# Substitutions in an antibody against a bacterial HMA domain-containing protein

The target, a bacterial HMA domain-containing protein or one domain of it: MEYVIRLGDTPADLAAIEQQLLEIDPAALIDHDPATATLRCSTCALEVELLPALARAGQRLAPGAIELQPSVCCGGCSG

The starting antibody Fv, numbered sequentially along each chain: VH: QITLKESGPTLVKPTQTLTLTCTFSGFSASTSIYRISWIRQPPGKALEWLALIAWNDATANNPSLKSRLTVTKDTSKNQVVLTMTNMDPVDTATYYCARLDGFKGYSYWGQGTLVTVSS VL: DIQMTQSPSSLSTSVGDRVTITCRASQGIGYHLAWYQQKPGKAPKLLIYEASSLASGVASRFSGSGSGTDFTFTISSLQPEDVATYFCQQKLGGLWTFGQGTKLEIK

Folding the sequences together gives this model.
Amino acid sequence: MEYVIRLGDTPADLAAIEQQLLEIDPAALIDHDPATATLRCSTCALEVELLPALARAGQRLAPGAIELQPSVCCGGCSG
Amino acid sequence: QITLKESGPTLVKPTQTLTLTCTFSGFSASTSIYRISWIRQPPGKALEWLALIAWNDATANNPSLKSRLTVTKDTSKNQVVLTMTNMDPVDTATYYCARLDGFKGYSYWGQGTLVTVSS
Amino acid sequence: DIQMTQSPSSLSTSVGDRVTITCRASQGIGYHLAWYQQKPGKAPKLLIYEASSLASGVASRFSGSGSGTDFTFTISSLQPEDVATYFCQQKLGGLWTFGQGTKLEIK
Repeated sequence: MEYVIRLGDTPADLAAIEQQLLEIDPAALIDHDPATATLRCSTCALEVELLPALARAGQRLAPGAIELQPSVCCGGCSG
Repeated sequence: QITLKESGPTLVKPTQTLTLTCTFSGFSASTSIYRISWIRQPPGKALEWLALIAWNDATANNPSLKSRLTVTKDTSKNQVVLTMTNMDPVDTATYYCARLDGFKGYSYWGQGTLVTVSS
Repeated sequence: DIQMTQSPSSLSTSVGDRVTITCRASQGIGYHLAWYQQKPGKAPKLLIYEASSLASGVASRFSGSGSGTDFTFTISSLQPEDVATYFCQQKLGGLWTFGQGTKLEIK
């Protein structure tokens, strides 16, 4: 699954974000676009798992901030 | 400067257990966020991803080999260790360790070590 | 499993020529594809990530394009030091797979 996550006006602590996301999925891939204040994430984790992890990294998200991207396969995460 | 180096036996008999060590430097094993993968290449064939271990000991394994693979780390020695059971001649390959660099993939590789499995 | 199929399996061409190598995924992978160069007896070297982004320190004659299932790797003007095998790798999800490689030689 691939997600685009709008971080809003909260300053991104990328080290903390990566640490929290990798604790739930060690194979997760993460990228930040500071120009658009968005986080891109490729992971087997569900949105219900991402929200608490981002909160632990100090990220308060608006409703609908986590967008599941269409047309991208999970790539064998579930085997 | 990030470096990785594989070490271990170059010859293993069928059914034996292979143990390979990846020694790394250029980042702190105790305080850095890192992920190290084992990747192998049979002679003249494609690379095959085997396993990944993260700094927090979380692992992901290639499902086709998962019962045979164990990956551990020794933070005090800056080492990651691959253990692979029940070796077979088809497991003959060059074994690499590599550091995952997010969406970029594997920017840092060891030199590789050839492991031959034969009677 | 996402299978990666490269074409051609080998290629022989002249210095200065444009080289094109393709990679096809068995399923859509977005732009989550990398290209590696591997010289005999050496580890792979990352050239292109995310289908089209040039890795640090890599010459501008290398480029990549594509998304979804069809990807292209290009060397705009072949140099003698570019003799190698080139691999694609998909990086969507937890099982990352490589193409079988394209061996590039100079006539």

All structures and binding outcomes here are computed predictions, and none comes from an experiment.

## Round 1

Heavy isoleucine 33 rests on target Glu18, and heavy glycine 102 grazes target Leu29. Heavy arginine 35 lies against target Leu22 and hydrogen-bonds to the backbone of Pro26 and Ala28. Is changing isoleucine 33 to leucine, arginine 35 to tyrosine and glycine 102 to glutamate likely to make the binder stickier?

No, it is predicted to be far less sticky, so the starting design remains the parent for further substitutions. No reliable pose emerges. Losing the arginine's backbone bonds is a plausible cause, but the three effects cannot be separated.

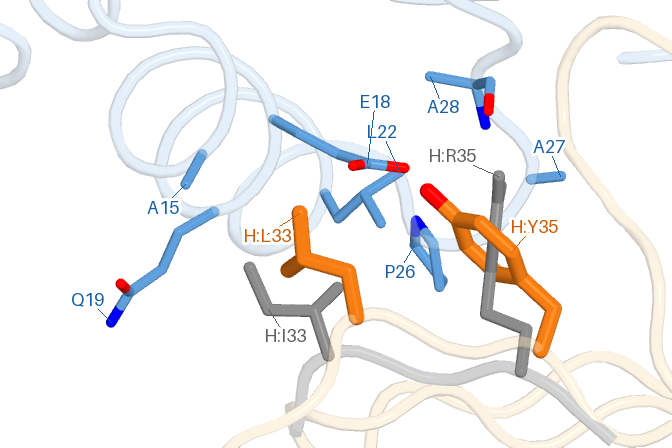
Heavy arginine 35 to tyrosine and isoleucine 33 to leucine are overlaid on the parent's pose, with old side chains gray, new ones orange and target residues, including Glu18, Leu22 and Pro26, blue. These views use one predicted model apiece and draw its polar contacts as dashes; the text goes by what most predictions agree on, which may be fewer bonds.

## Round 2

Heavy phenylalanine 103 covers the target's strand residues Leu29 to Asp31 and Arg40 to Ser42. Heavy threonine 59 and light glutamine 27 only brush target Pro26 and Cys73, respectively. If threonine 59 to methionine, phenylalanine 103 to glutamine and glutamine 27 to isoleucine were the only differences from the parent, would binding remain the same?

No, predicted binding falls sharply, and the parent stays. The variant cannot be placed with confidence. The chief suspect is the missing aromatic ring, whose broad contact a flexible, polar glutamine would struggle to replace.

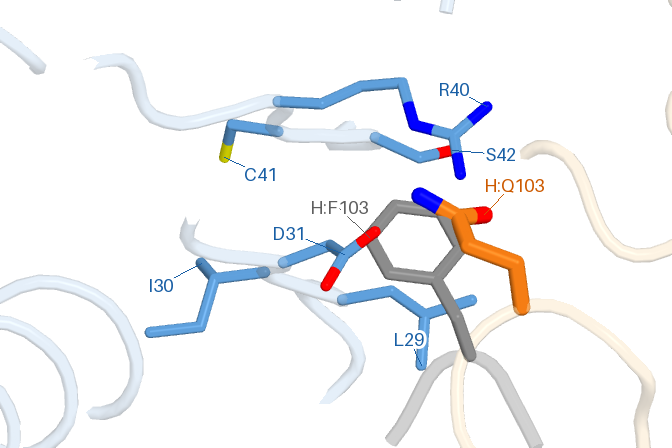
Heavy phenylalanine 103 to glutamine is shown with target Leu29, Asp31 and Arg40.

## Round 3

Heavy glycine 102, in CDR-H3, just reaches target Leu29. Should glycine 102 to serine be avoided?

Not necessarily: it is predicted to be neutral, and the parent is retained. The serine hydrogen-bonds to the backbone of target Ile30, and the pose shifts. The new bond may only repay the cost of taking polar groups out of water.

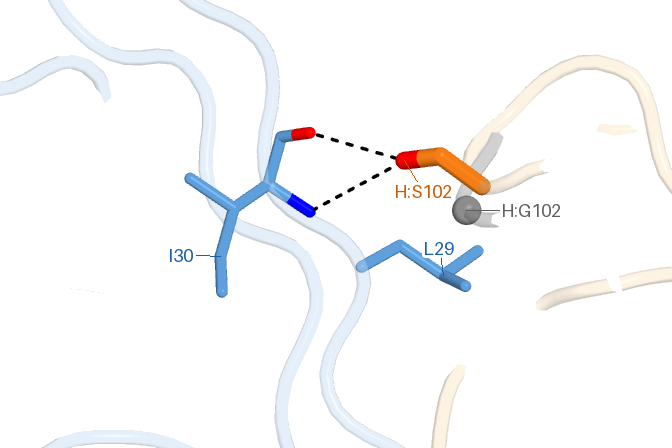
Heavy glycine 102 to serine is shown beside target Leu29 and Ile30.

## Round 4

Heavy phenylalanine 103 spans the target's strands. Light lysine 91 skims target Leu29 and Ser42, while light leucine 92 skims target Ser42 and Val72. Is the binder weaker or stronger with all three changed to arginine?

It is predicted to be much weaker and is set aside. No dependable pose is available, but losing the ring and crowding positive charge near target Arg40 could both hurt.

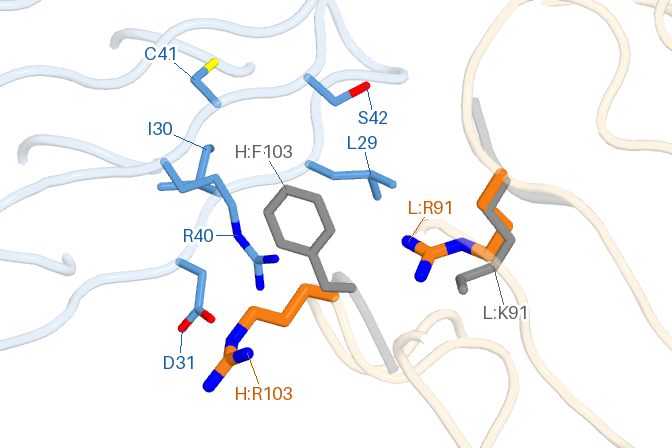
Heavy phenylalanine 103 to arginine and light lysine 91 to arginine are overlaid on the parent's pose near target Leu29, Arg40 and Ser42.

## Round 5

Heavy arginine 35 bonds to the target backbone at Pro26 and Ala28, light tyrosine 31 hydrogen-bonds to target Arg40, and light leucine 92 grazes target Ser42 and Val72. Are arginine 35 to asparagine, tyrosine 31 to phenylalanine and leucine 92 to valine likely to make the binder stickier?

No, the computed result is a far less sticky binder with an uncertain pose, and the parent stands. Asparagine is probably too short to reach the backbone that arginine holds, though the other substitutions may contribute.

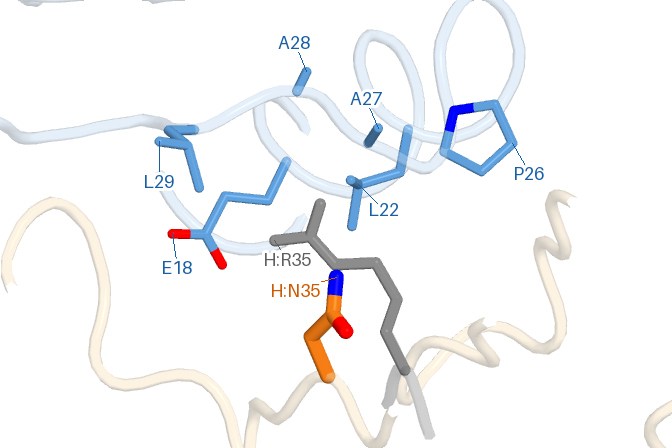
Heavy arginine 35 to asparagine is shown with target Leu22, Pro26 and Ala28.

## Round 6

Light tyrosine 31, in CDR-L1, hydrogen-bonds to target Arg40. If tyrosine 31 to aspartate were the only difference from the parent, would binding remain the same?

Yes, predicted binding is about the same, and the tyrosine stays. The aspartate forms a salt bridge with target Arg40. Elsewhere, light Gln27 settles against target Cys73, and heavy Phe103 loses target Cys41. Since light Glu50 already pairs with that arginine, another acid may add little.

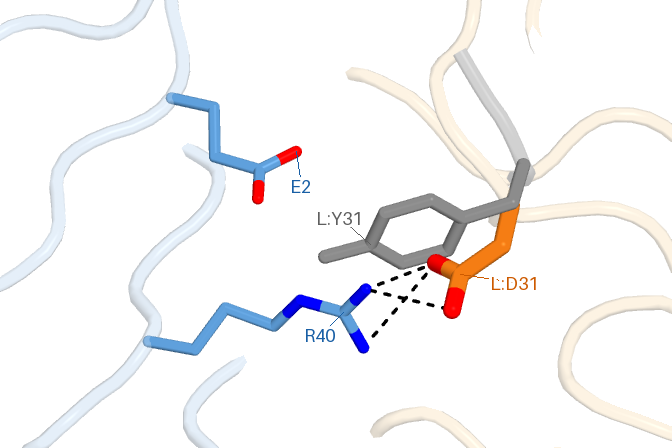
Light tyrosine 31 to aspartate is shown with target Glu2 and Arg40.

## Round 7

Heavy isoleucine 33, in CDR-H1, leans on Glu18 in a target helix. Should isoleucine 33 to arginine be avoided?

No, it greatly boosts predicted binding, and this variant becomes the parent. The arginine forms a salt bridge with target Glu18 and lies against Ala15. Heavy Asn56, Ala58 and Ala60 gain contact with target Gln19, Leu22 and Pro26, respectively. A long, positive side chain probably suits the acidic glutamate better than a hydrocarbon does, and it may help seat CDR-H2.

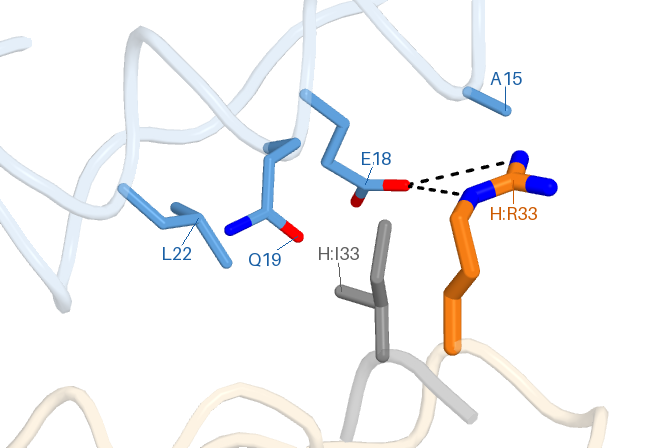
Heavy isoleucine 33 to arginine is shown with target Ala15, Glu18, Gln19 and Leu22.

## Round 8

Heavy arginine 33 engages target Ala15 and Glu18, heavy alanine 58 touches target Leu22 and Pro26, and light histidine 32 hydrogen-bonds to target Glu2. Is the binder weaker or stronger with arginine 33 to glycine, alanine 58 to asparagine and histidine 32 to phenylalanine?

It is modelled as weaker and is dropped. Heavy Asn58 and the backbone of light Gly93 gain hydrogen bonds to target Glu23 and Ser42, respectively. However, heavy Gly33 hardly reaches target Glu18, and light Phe32 merely rests on target Glu2. The lost salt bridge and hydrogen bond likely outweigh the gains.

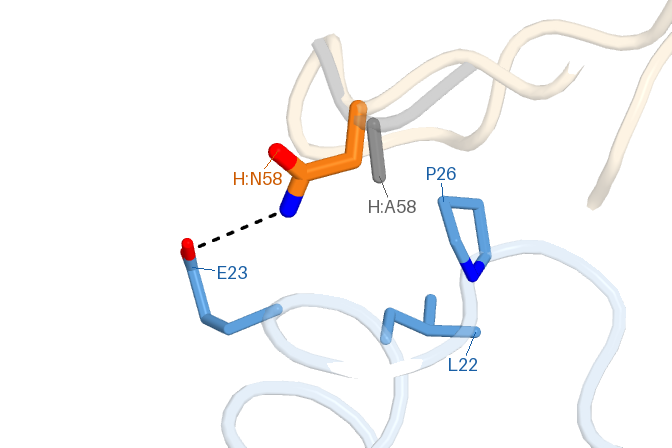
Heavy alanine 58 to asparagine is shown with target Leu22, Glu23 and Pro26.

## Round 9

In this parent, light leucine 92 in CDR-L3 sits against target Val72 and Cys73. Is leucine 92 to aspartate likely to make the binder stickier?

No, predicted binding is essentially unchanged, and the parent is kept. The aspartate hydrogen-bonds to the backbone of target Met1, apparently an even trade for the nonpolar contact.

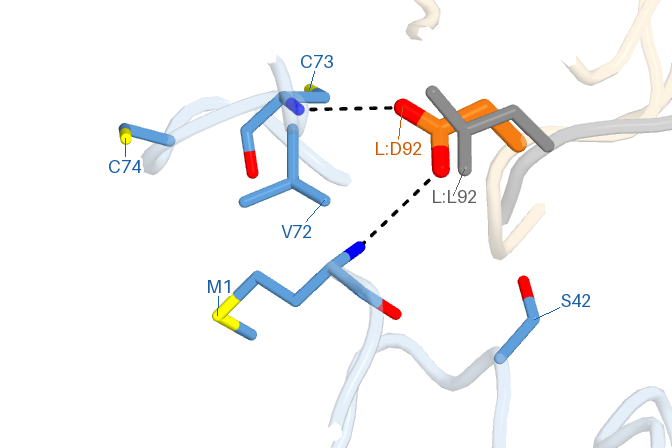
Light leucine 92 to aspartate is shown with target Met1, Val72 and Cys73.

## Round 10

Heavy tryptophan 55 covers target Glu18, Gln19 and Leu22, heavy tyrosine 34 has no lasting target contact, and light leucine 92 meets target Val72 and Cys73. If tyrosine 34 to phenylalanine, tryptophan 55 to alanine and leucine 92 to serine were the only differences, would binding remain the same?

No, it is expected to decrease steeply, so none is kept. Heavy Ala55 falls short of the target, and heavy Arg33 and Asn56 lose target Ala15 and Gln19, respectively. Heavy Ser32 picks up target Ala15, and light Ser92 bonds to the backbone of target Cys73. Removing the large ring that lies on the helix is the likeliest cause.

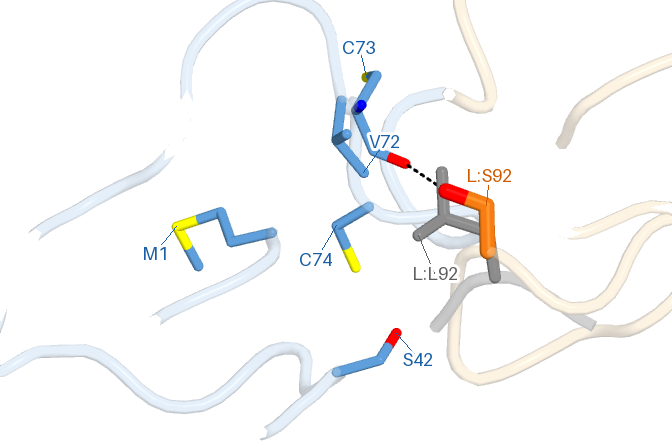
Light leucine 92 to serine is shown with target Val72 and Cys73.

## Round 11

Light tyrosine 31 still hydrogen-bonds to target Arg40. Should tyrosine 31 to histidine be avoided?

Not necessarily: the prediction is neutral, and the parent carries on. The histidine makes no persistent target contact, suggesting that the tyrosine's bond is worth little.

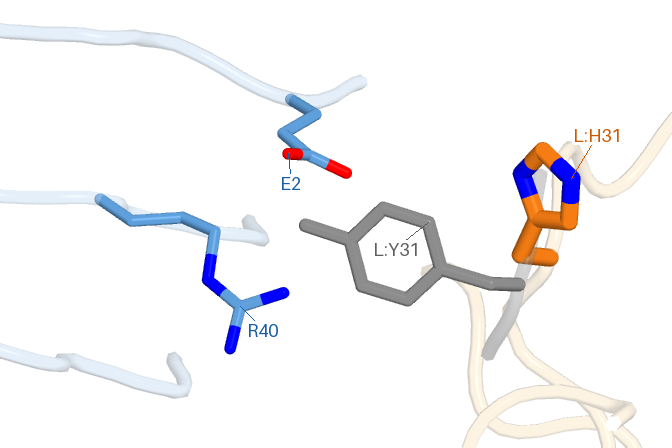
Light tyrosine 31 to histidine is shown with target Glu2 and Arg40.

## Round 12

Heavy glycine 102 brushes target Leu29, light histidine 32 hydrogen-bonds to target Glu2, and light leucine 95 rests on target Gly76. Is the binder weaker or stronger with glycine 102 to leucine, histidine 32 to phenylalanine and leucine 95 to glutamine?

It is predicted to be weaker, so the parent stays. Heavy Leu102 only grazes target Glu18, Leu29 and Ile30, and light Gln95 skims target Gly76 and Ser78. Light Phe32 touches target Glu2 but cannot hydrogen-bond to it. That loss, shared with round 8, may matter, although neither round isolates it.

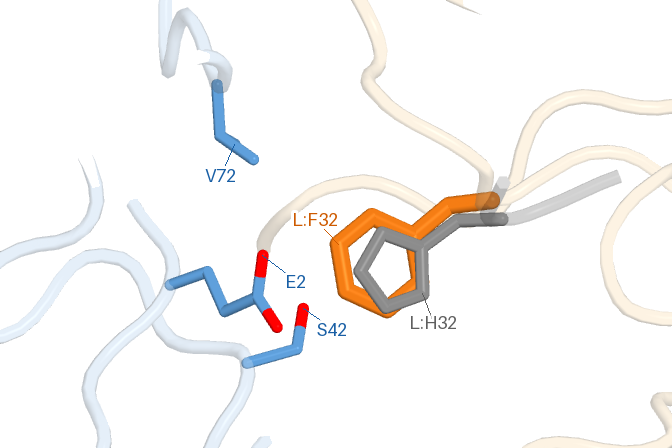
Light histidine 32 to phenylalanine is shown with target Glu2, Ser42 and Val72.

## Round 13

Heavy alanine 54 just reaches target Leu22, heavy asparagine 56 contacts target Gln19, and heavy phenylalanine 103 spans the target's strands. Are alanine 54 to leucine, asparagine 56 to threonine and phenylalanine 103 to isoleucine likely to make the binder stickier?

No, it is modelled as far less sticky and is discarded. Heavy Leu54 gains packing against target Leu22 and Pro26, but heavy Thr56 disengages and heavy Ile103 keeps only target Asp31. Heavy Ala58 loses target Leu22, and light Glu50 loses its salt bridge to target Arg40. Hydrophobicity alone seems insufficient at heavy position 103, where a flat ring covers more surface.

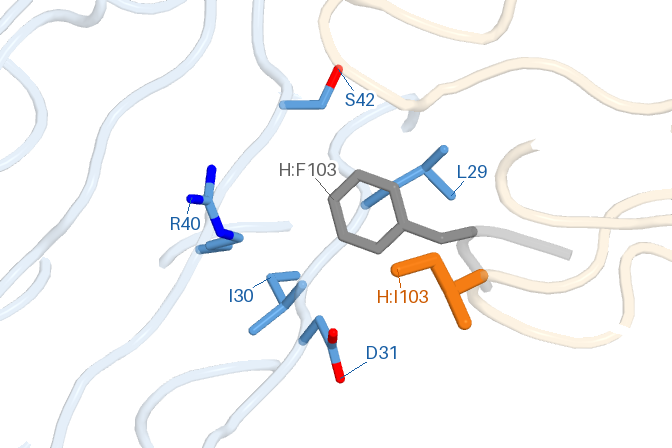
Heavy phenylalanine 103 to isoleucine is shown with target Leu29, Asp31 and Arg40.

## Round 14

Heavy glycine 102 grazes target Leu29, heavy tyrosine 106 has no stable target contact, and light leucine 92 lies against target Val72 and Cys73. If glycine 102 to serine, tyrosine 106 to phenylalanine and leucine 92 to aspartate were the only differences, would binding remain the same?

No, predicted binding increases, and all three pass into the new parent. Heavy Ser102 hydrogen-bonds to target Asp31 and the Ile30 backbone, while heavy Phe106 and light Asp92 make no lasting target contact. Light Lys91 now presses against target Ala27 and Leu29 and bonds to the Ala27 backbone, as light Trp96 releases Leu29.

The serine and aspartate are each neutral alone (rounds 3 and 9), and the phenylalanine is untested alone. The gain may reflect a joint adjustment of CDR-H3 and CDR-L3, but no single substitution can be credited.

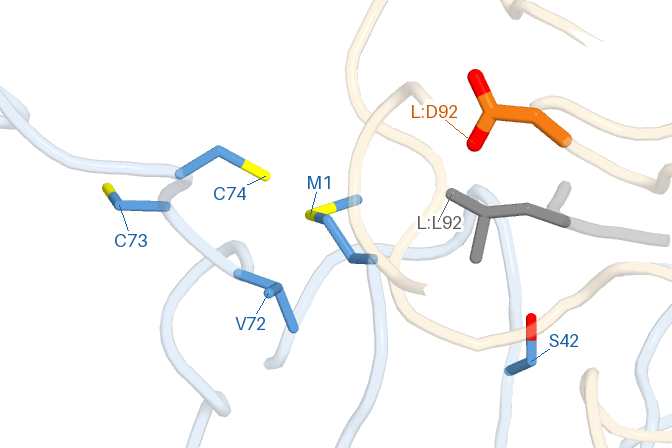
Light leucine 92 to aspartate is shown with target Met1, Ser42, Val72 and Cys73.

## Round 15

Heavy arginine 33 touches target Leu14 and Ala15 and forms a salt bridge with Glu18. Heavy tryptophan 55 rests on target Gln19, and light lysine 91 holds target Ala27 and Leu29. Should the combination of arginine 33 to leucine, tryptophan 55 to phenylalanine and lysine 91 to isoleucine be avoided?

Yes, predicted binding drops, and the parent stands. Heavy Leu33 meets target Ala15 and Glu18, heavy Phe55 covers target Glu18, Gln19 and Leu22, and light Ile91 keeps target Leu29. The salt bridge and the bond to target Ala27 vanish, while heavy Ser102 and Phe103 lose target Asp31 and Cys41, respectively. Nonpolar packing apparently cannot replace the polar links.

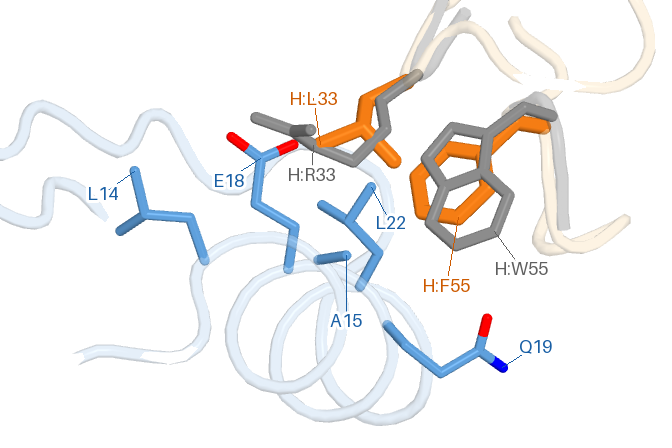
Heavy arginine 33 to leucine and tryptophan 55 to phenylalanine are shown with target Ala15, Glu18, Gln19 and Leu22.

## The best design and what the target wants

The round 14 design is the best, with a confidently modelled interface and far stronger predicted binding than the start. It carries heavy isoleucine 33 to arginine, glycine 102 to serine and tyrosine 106 to phenylalanine, plus light leucine 92 to aspartate.

Its sequence: VH: QITLKESGPTLVKPTQTLTLTCTFSGFSASTSRYRISWIRQPPGKALEWLALIAWNDATANNPSLKSRLTVTKDTSKNQVVLTMTNMDPVDTATYYCARLDSFKGFSYWGQGTLVTVSS VL: DIQMTQSPSSLSTSVGDRVTITCRASQGIGYHLAWYQQKPGKAPKLLIYEASSLASGVASRFSGSGSGTDFTFTISSLQPEDVATYFCQQKDGGLWTFGQGTKLEIK

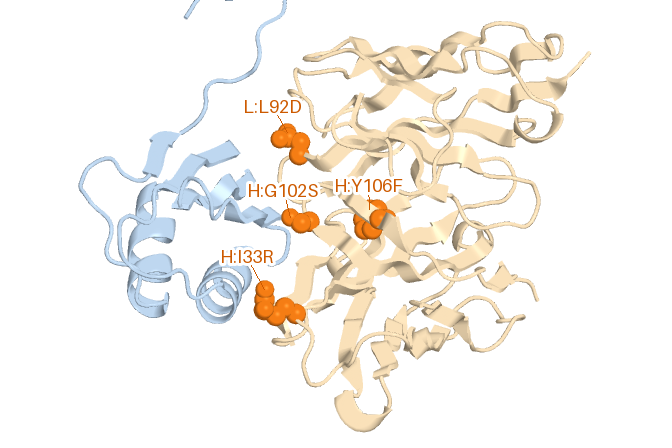
The whole final complex shows the target in pale blue, the binder in pale orange and the side chains that differ from the start as orange spheres.

Along the target's helix and adjoining loop, the predictions favor arginine at heavy 33 to pair with target Glu18, the only gain traced to a single substitution. Combined substitutions also point to keeping heavy Arg35 for its backbone bonds and a large aromatic at heavy 55.

On and around the target's strands, they favor the flat ring of heavy Phe103 with polar partners nearby: heavy Ser102 for target Ile30 and Asp31, light His32 for target Glu2, and light Lys91 for target Ala27. These preferences are inferred from grouped changes, and the salt bridge from light Glu50 to target Arg40 is never tested directly. Light positions 31 and 92 appear more tolerant.

The predictions argue against replacing heavy Phe103 or Arg35, trimming heavy Trp55 to a small residue, or trading the polar links of heavy Arg33, light His32 and light Lys91 for nonpolar contact.